# Reading a minibinder's interface with a recombinase family protein

The surface this binder covers is made of a helix near the target's C-terminus, shorter helical stretches beside it, and loops rich in polar and charged residues. The target is a recombinase family protein from Clostridium gasigenes, and the binder is a 90-residue design that meets it with helices 1 and 3. All structures and binding effects described here come from computation, not from measurement.

Target sequence: MIGIYVKANDLVSENEQANFCEKGLKSDEKSKTTIYSDIGNCRIELKNLIENVKAGKIKKVICSELSRFSRRNNEIIELLDIFNENNVRLVINNEDIDYSIMKRVILDINEIKTT

Starting binder sequence: DRLYEIYERIFDRAFKRLFRRIAPRLSPRERRRFDRRMDRGKRAFEALLEDLADDLDDNEDDILAFIRELVVDVIIDVKRDLADDADDDQ

Folding the sequences together gives this model.
């Protein structure tokens, strides 16, 4: 199953993000895709997505940008570890993400923050 | 002043580490594109810091997320350039 995550302030923006993420889907992937949408200041659907990832139900996660998951770099690192440990392909802006490169960049930012 | 310098150092190190990871795969043309993207990103980042001037410590999460998203944008652009350059320019 494929999970699209959307974080938006209203239904119009939600639809636009979902459409953007759907552009990268192959024809045989549309029927295997679930959209997880959080509107406003909530994270209920992100939590549901993560639960399904940990249960082994999702093999690809698609999002328009990392900031949709969180502004906090520590939370992004934790999420990348969860996806990597569960063999999930992460797609951002319709491109596959290399976890080692992404995590290294974010860890460097965090390391300077603590000094 | 000190926070401004810290954030600029974070920016420079993030791009230096990105460059070291990808540099063996870059043609001279791709290297020039990387440098231009980095220069544009740095100018946008400096403008953000100037806008936030008196509130740098109150906006740390937004500043660090801005650096992250600039780096991610460059990673994606370079990946697309490498795919486009398969026999395209050769």
């Amino acid at each position: 199953m494929i999970g699209i995550y959307v974080k938006a302030n209203d239904l119009v923006s939600e639809n636009e993000q979902a459409n953007f993420c759907e552009k990268g889907l192959k024809s045989d992937e549309k029927s295997k895709t679930t959209i997880y949408s959080d509107i406003g200041n909530c994270r209920i659907e992100l939590k549901n997505l993560i639960e399904n990832v940990k249960a082994g139900k999702i093999k690809k996660v698609i999002c328009s940008e990392l900031s949709r998951f969180s502004r906090r770099n520590n939370e992004i690192i934790e999420l990348l570890d969860i996806f990597n440990e569960n063999n999930v392909r992460l797609v951002i802006n319709n491109e596959d993400i290399d976890y080692s490169i992404m995590k290294r960049v974010i860890l460097d930012i965090n390391e300077i923050k603590t000094t | 002043d000190r926070l401004y310098e810290i954030y600029e150092r974070i920016f420079d190190r993030a791009f230096k580490r990105l460059f070291r990871r990808i540099a063996p795969r870059l043609s001279p043309r791709e290297r020039r594109r990387f440098d231009r993207r980095m220069d544009r990103g740095k100018r946008a980042f400096e403008a953000l810091l100037e806008d936030l001037a008196d509130d740098l410590d109150d906006n740390e999460d937004d500043i660090l997320a801005f650096i992250r998203e600039l780096v991610v944008d460059v990673i994606i652009d370079v990946k697309r350039d490498l795919a486009d350059d398969a026999d395209d320019d050769q």

Each round mutates the parent, meaning the best design so far, and is judged against it. Mutations are always in the binder and carry forward only when they improve the prediction.

## The ends of the interface

Round 1 combines R9K and R13K in helix 1. Binder Arg9 grazes target Ile112, and Arg13 rests against it. Should the binder carry both lysines, its predicted affinity falls sharply. No reliable bound arrangement emerges. Keeping the charge is evidently not enough, though neither mutation can be blamed individually.

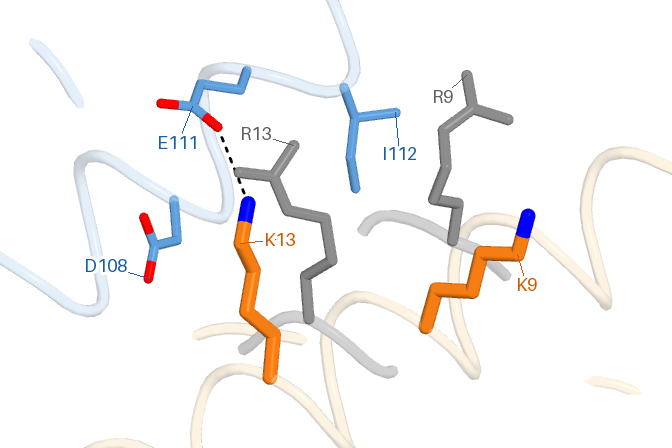
R9K and R13K near target Asp108, Glu111 and Ile112, with old side chains gray, new ones orange and target residues blue. The close-ups each come from a single predicted structure, whose polar contacts are dashed; the text counts only contacts that most of the models share.

Round 2 makes R80E in helix 3. Binder Arg80 hydrogen-bonds to the backbone of target Asn93 and lies against target Glu95, forming a salt bridge. The binder bearing R80E is predicted to stick far worse than the parent. It cannot be placed confidently, probably because attraction to Glu95 turns into repulsion.

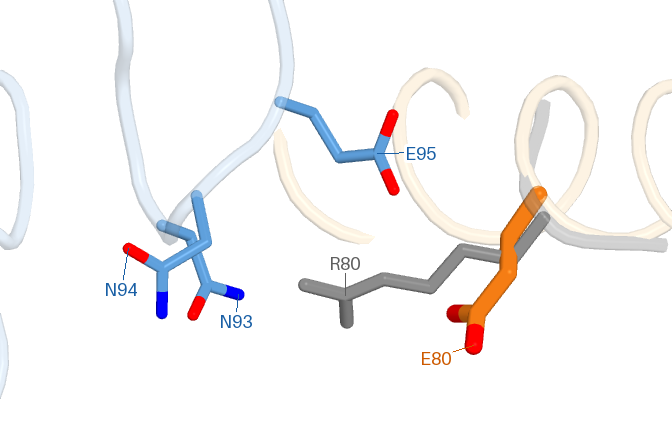
R80E beside target Asn93, Asn94 and Glu95.

## Helix 1 and the target's C-terminal helix

Round 3 tries I10Y, where binder Ile10 nestles against target Ile109 and Ile112. Relative to the parent, I10Y makes a much poorer predicted binder. Its position on the target is uncertain, and the aromatic ring may be too bulky for this spot.

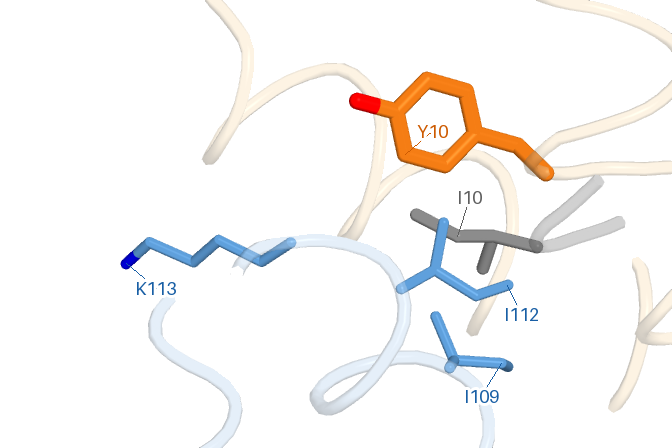
I10Y with target Ile109, Ile112 and Lys113.

Round 4 changes the same isoleucine with I10V. The computed effect is reduced engagement of the target, again without a dependable structure. Valine keeps the branching but is one carbon smaller, so it may fall short of the target's isoleucines.

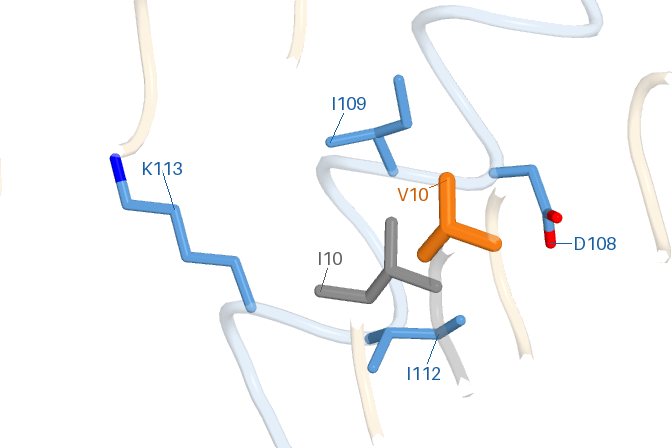
I10V laid onto the parent's pose, near target Ile109, Ile112 and Lys113.

## The polar loop and the neighboring hydrophobic patch

Round 5 pairs A65E with E69M. Binder Ala65 brushes target Ser67 and Arg71, while binder Glu69 hydrogen-bonds to Ser67 and sits near the like-charged target Glu65. Predicted affinity is far down, and the complex has no well-defined geometry. Losing the bonds to Ser67 or crowding the loop could each be responsible.

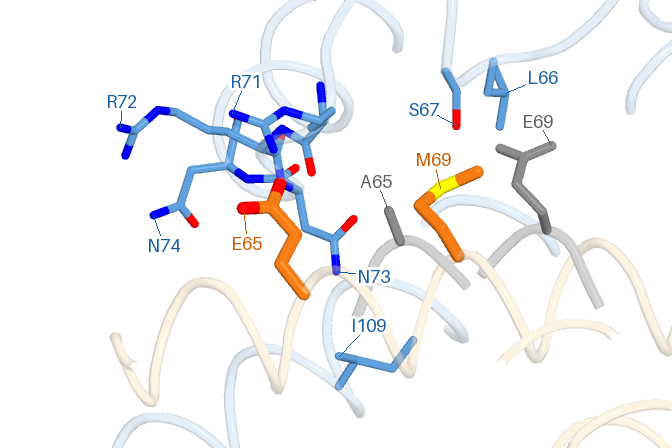
A65E and E69M laid onto the parent's pose, near target Ser67, Arg71 and Asn73.

Round 6 introduces A14T at a helix 1 alanine with no consistent target contact. With this threonine, the binder's affinity is expected to rise, and A14T joins the parent. Thr14 reaches target Ile109, although binder Ile76 loses touch with target Ile92. The slightly larger side chain probably fills a gap beside Ile109.

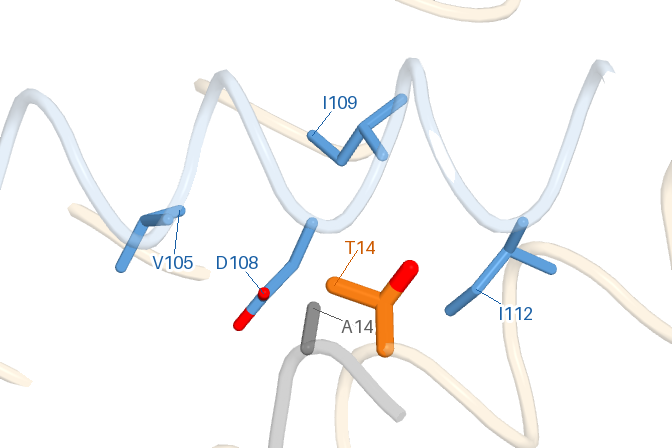
A14T with target Val105, Asp108, Ile109 and Ile112.

Round 7 makes R68M in helix 3. Binder Arg68 hydrogen-bonds to target Ser67, Asn73 and the Ser70 backbone, and leans on target Ile106. The binder bearing R68M holds the target far worse than the parent in the prediction, with no trustworthy placement. Methionine cannot supply those hydrogen bonds, so this change presumably leaves the target's polar groups without a partner.

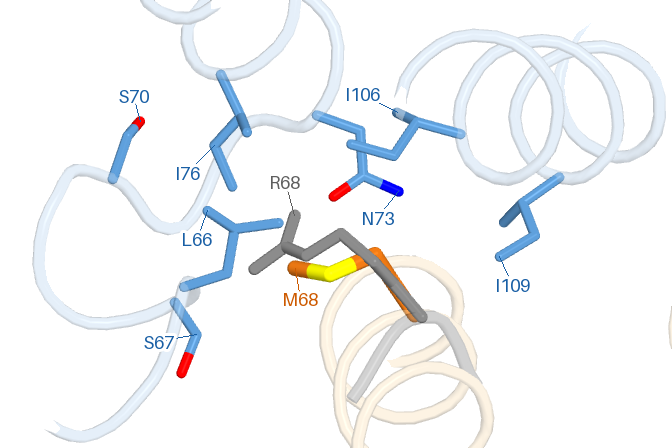
R68M among target Ser67, Ser70, Asn73 and Ile106.

Round 8 tests A65N, at the alanine that skims target Ser67 and Arg71. Compared with the parent, this gives a much weaker modelled binder. Asn65 makes only glancing contact with the loop. Binder Arg68 and Glu69 lose hydrogen bonds to target Ser67, and binder Lys79 loses its salt bridge to target Glu95. Beside Arg68, asparagine seems to disturb the existing polar network.

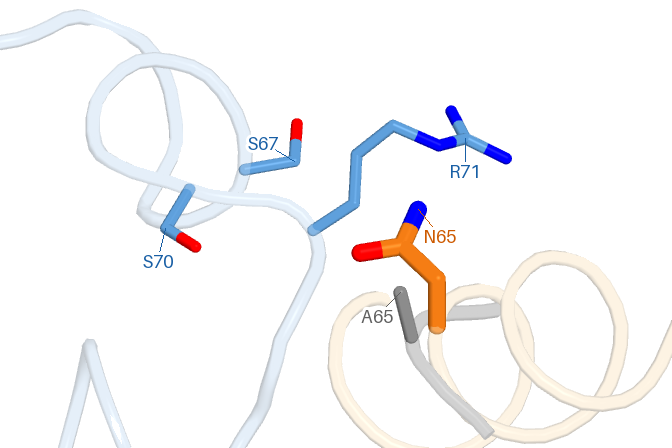
A65N beside target Ser67, Ser70 and Arg71.

Round 9 makes I75A, where the helix 3 isoleucine lightly touches target Ile101, Met102 and Val105. Predicted engagement is reduced relative to the parent. Ala75 has no lasting contact, and binder Lys79 loses its hydrogen bond to the target Asp96 backbone. Even loose hydrophobic cover appears useful here.

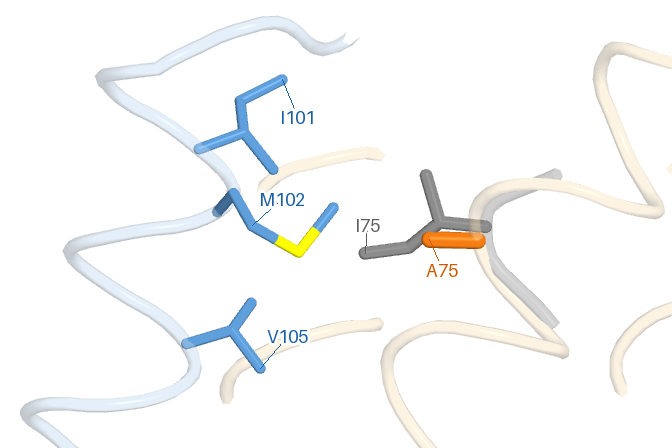
I75A facing target Ile101, Met102 and Val105.

## Around target Ile112

Round 10 introduces I10P. In the current parent, binder Ile10 lies against target Ile112 and Lys113. Computed affinity drops steeply. Pro10 retains only Ile112. Binder Tyr7 and Leu64 gain contact with that residue as Arg13 and Arg17 lose it, and the salt bridge from binder Glu60 to Lys113 disappears. Proline lacks a backbone amide hydrogen and likely distorts helix 1.

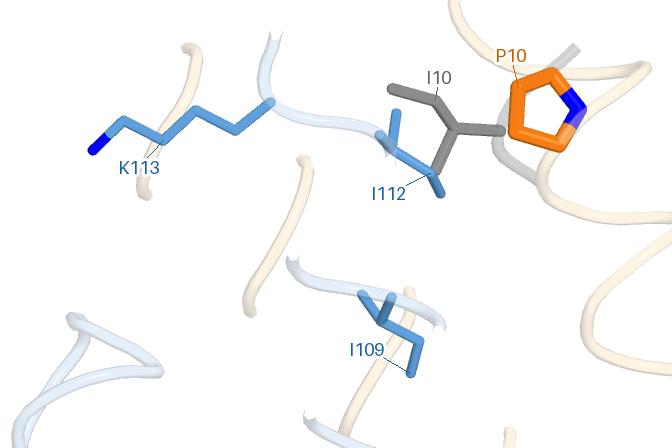
I10P near target Ile109, Ile112 and Lys113.

Round 11 reverses a charge with R13E, where binder Arg13 rests on target Ile112. Should the binder carry R13E, its predicted affinity rises greatly, so the parent now holds A14T and R13E. Glu13 still rests on Ile112. Binder Arg9 gains a hydrogen bond to that residue's backbone, binder Arg68 reaches target Ile76, and binder Arg17 nears the like-charged target Arg104.

Glu13's own contact does not explain the gain. It sits one helical turn from both Arg9 and Arg17, so it may steady them and ease the crowding of positive charge along helix 1.

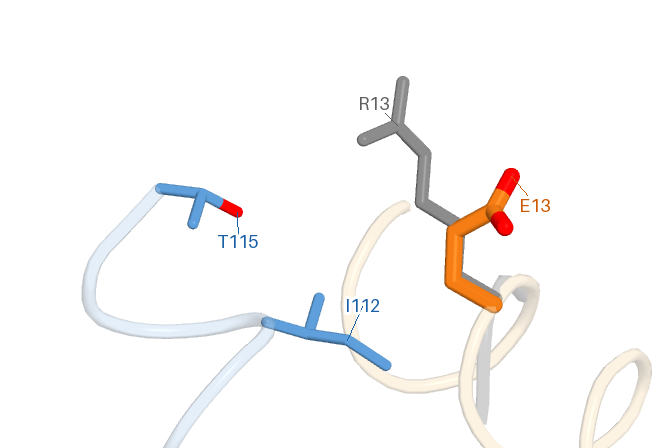
R13E beside target Ile112 and Thr115.

## The middle of helix 3

Round 12 combines I10V and V72Y. Binder Ile10 contacts target Ile112 and Lys113, and binder Val72 sits on target Met102. The binder bearing both is expected to stick far worse than the parent. Val10 keeps only Ile112, while Tyr72 spreads over target Ile97, Ile101 and Met102 and hydrogen-bonds to the Asp98 backbone. The binder shifts, breaking the links from its Asp62 to target Arg71 and from its Arg68 to target Ser70. Tyrosine may pry it away from the loop, but I10V was already unfavorable alone.

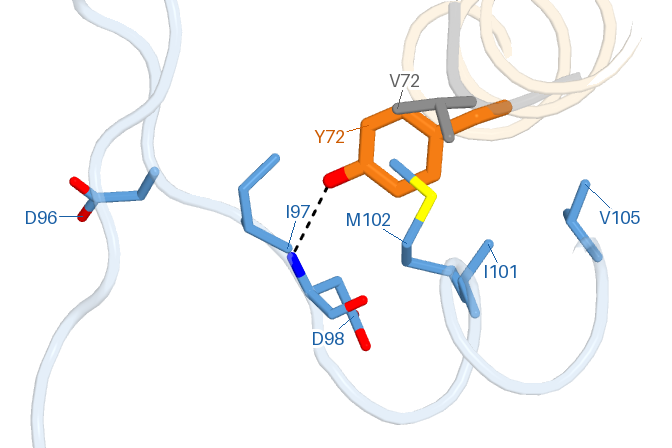
V72Y near target Ile97, Asp98, Ile101 and Met102, with the old binder laid onto the new pose.

Round 13 combines A65N and R68M. Binder Ala65 now rests on target Arg71, while Arg68 bonds to target Ser67, Ser70 and Asn73 and touches target Ile76 and Ile106. Relative to the parent, the pair makes a better predicted binder, and both mutations are kept. Asn65 hydrogen-bonds to Asn73 and the Ser70 backbone while staying against Arg71. Met68 settles onto target Leu66, Ser67 and Ile106. The backbone of binder Leu64 also bonds to Asn73, and binder Ile75 gains firmer contact with target Ile101.

Each mutation was strongly unfavorable alone. Together they appear to divide arginine's work: asparagine takes over polar partners, and methionine supplies the packing. The single mutations were tried before R13E, however, so the changed background may also contribute.

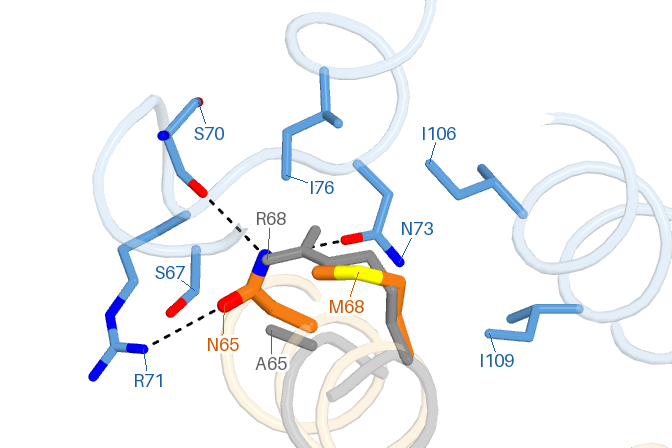
A65N and R68M with target Ser67, Ser70, Arg71, Asn73 and Ile106.

## The binder's periphery and the face around target Ile101

Round 14 makes D88A near the end of helix 3, where the aspartate has no stable target contact. Modelled engagement is comparable to the parent's, and the mutation is not kept. Ala88 is also clear of the target, which likely explains the indifference, although binder Met68 picks up contact with target Ile76.

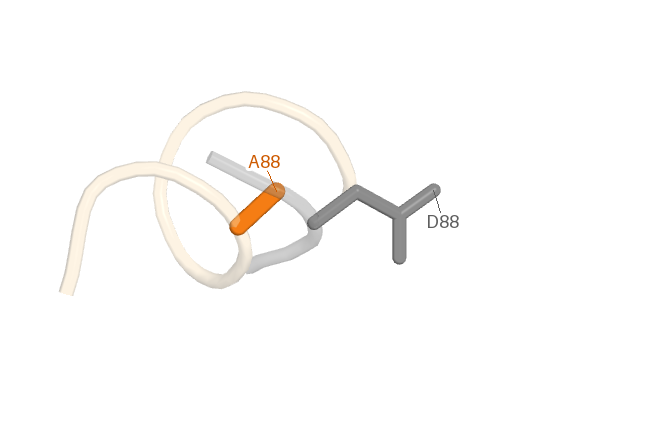
D88A, with no target residue close enough to draw.

Round 15 tests V72Y alone, replacing the valine that sits on target Met102. Predicted affinity is sharply down. Tyr72 makes the same contacts as in round 12, but binder Thr14 leaves target Ile109 and binder Asp61 loses its salt bridge to target Arg72. The large ring seems to win local contacts at the expense of the overall fit.

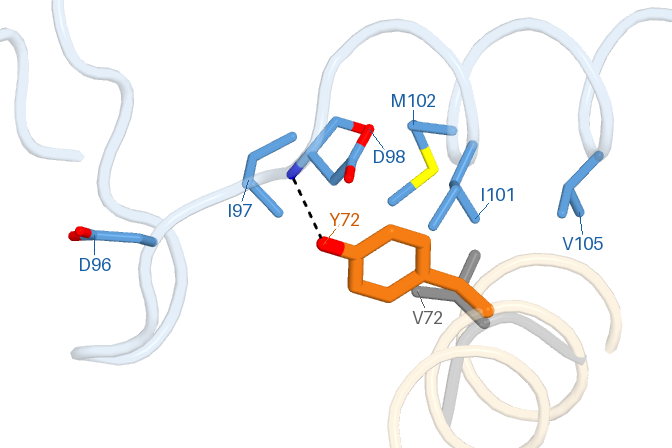
V72Y among target Ile97, Asp98, Ile101 and Met102, with the old binder laid onto the new pose.

Round 16 introduces A44R in helix 2, at an alanine with no regular target contact. With this arginine, the binder's expected affinity holds about steady, and the parent stays. Binder Met68 adds contacts with target Asn73 and Ile76, but Arg44 finds no partner, presumably because it lies outside the interface.

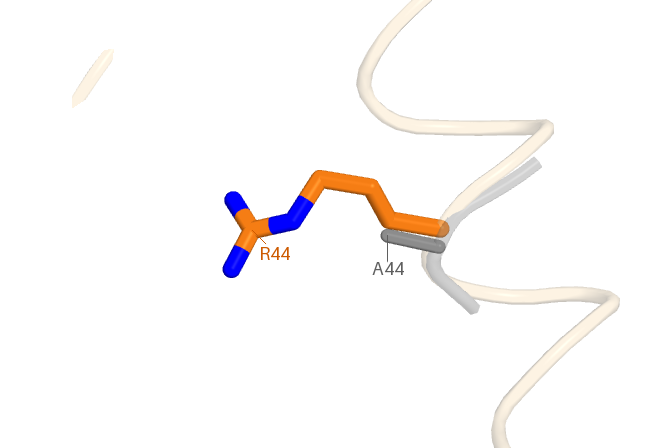
A44R, with no target residue near enough to show.

Round 17 pairs R9L with R17Y in helix 1. Binder Arg9 hydrogen-bonds to the target backbone at Ile112 and Thr115. Binder Arg17 forms salt bridges with target Asp108 and Glu111, touches Ile112 and lies near Arg104. The binder bearing both mutations is predicted to stick far worse than the parent. Leu9 rests on target Ile112 and Tyr17 on target Ile101 and Arg104, while binder Thr14 loses target Ile109. The new packing probably cannot repay the lost polar bonds, though the two effects cannot be separated.

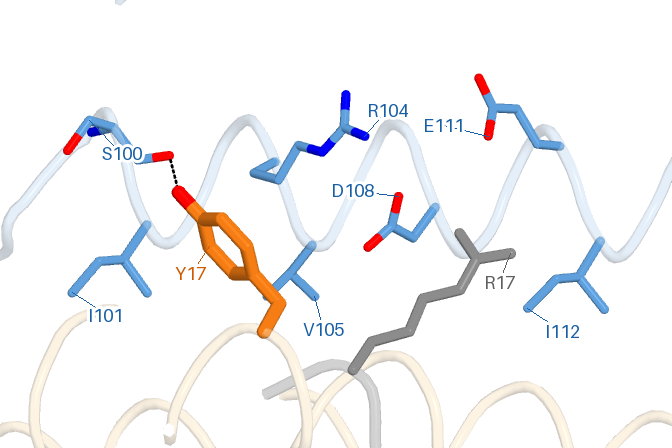
R17Y near target Ile101, Arg104, Asp108 and Glu111.

## The whole interface

The best design is that of round 13. It carries R13E, A14T, A65N and R68M, has a confidently modelled interface, and is predicted to bind far better than the starting design.

Final binder sequence: DRLYEIYERIFDETFKRLFRRIAPRLSPRERRRFDRRMDRGKRAFEALLEDLADDLDDNEDDILNFIMELVVDVIIDVKRDLADDADDDQ

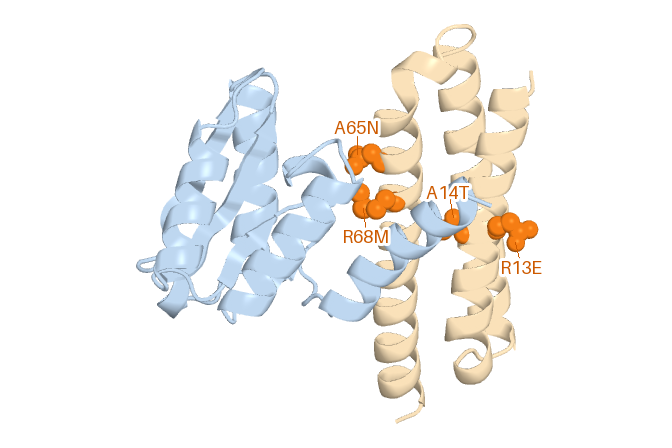
The final complex, with the target pale blue, the binder pale orange and side chains that differ from the start as orange spheres.

The predictions favor closely fitted, moderately sized side chains along the target's C-terminal helix. Binder Ile10 covers target Ile112, and binder Thr14, Leu64 and Ile67 surround target Ile109. Binder Val71, Val72 and Ile75 cover target Val105, Met102 and Ile101. At the polar loop, the preferred arrangement is binder Asn65 for hydrogen bonds and Met68 for packing, introduced together.

Around this core, the predictions favor complementary polar groups. Binder Arg9 meets the target backbone, with Glu13 a turn away. Binder Arg17 and Arg21 face target Asp108, and binder Lys79 and Arg80 face target Glu95. Binder Glu60, Asp61 and Asp62 pair with target Lys113, Arg72 and Arg71, respectively.

They disfavor tyrosine at binder positions 10 and 72, valine or proline at 10, alanine at 75, glutamate at 80, and the paired replacements that remove Arg9 or Glu69. The changes tried away from the interface, at 44 and 88, offer no predicted gain.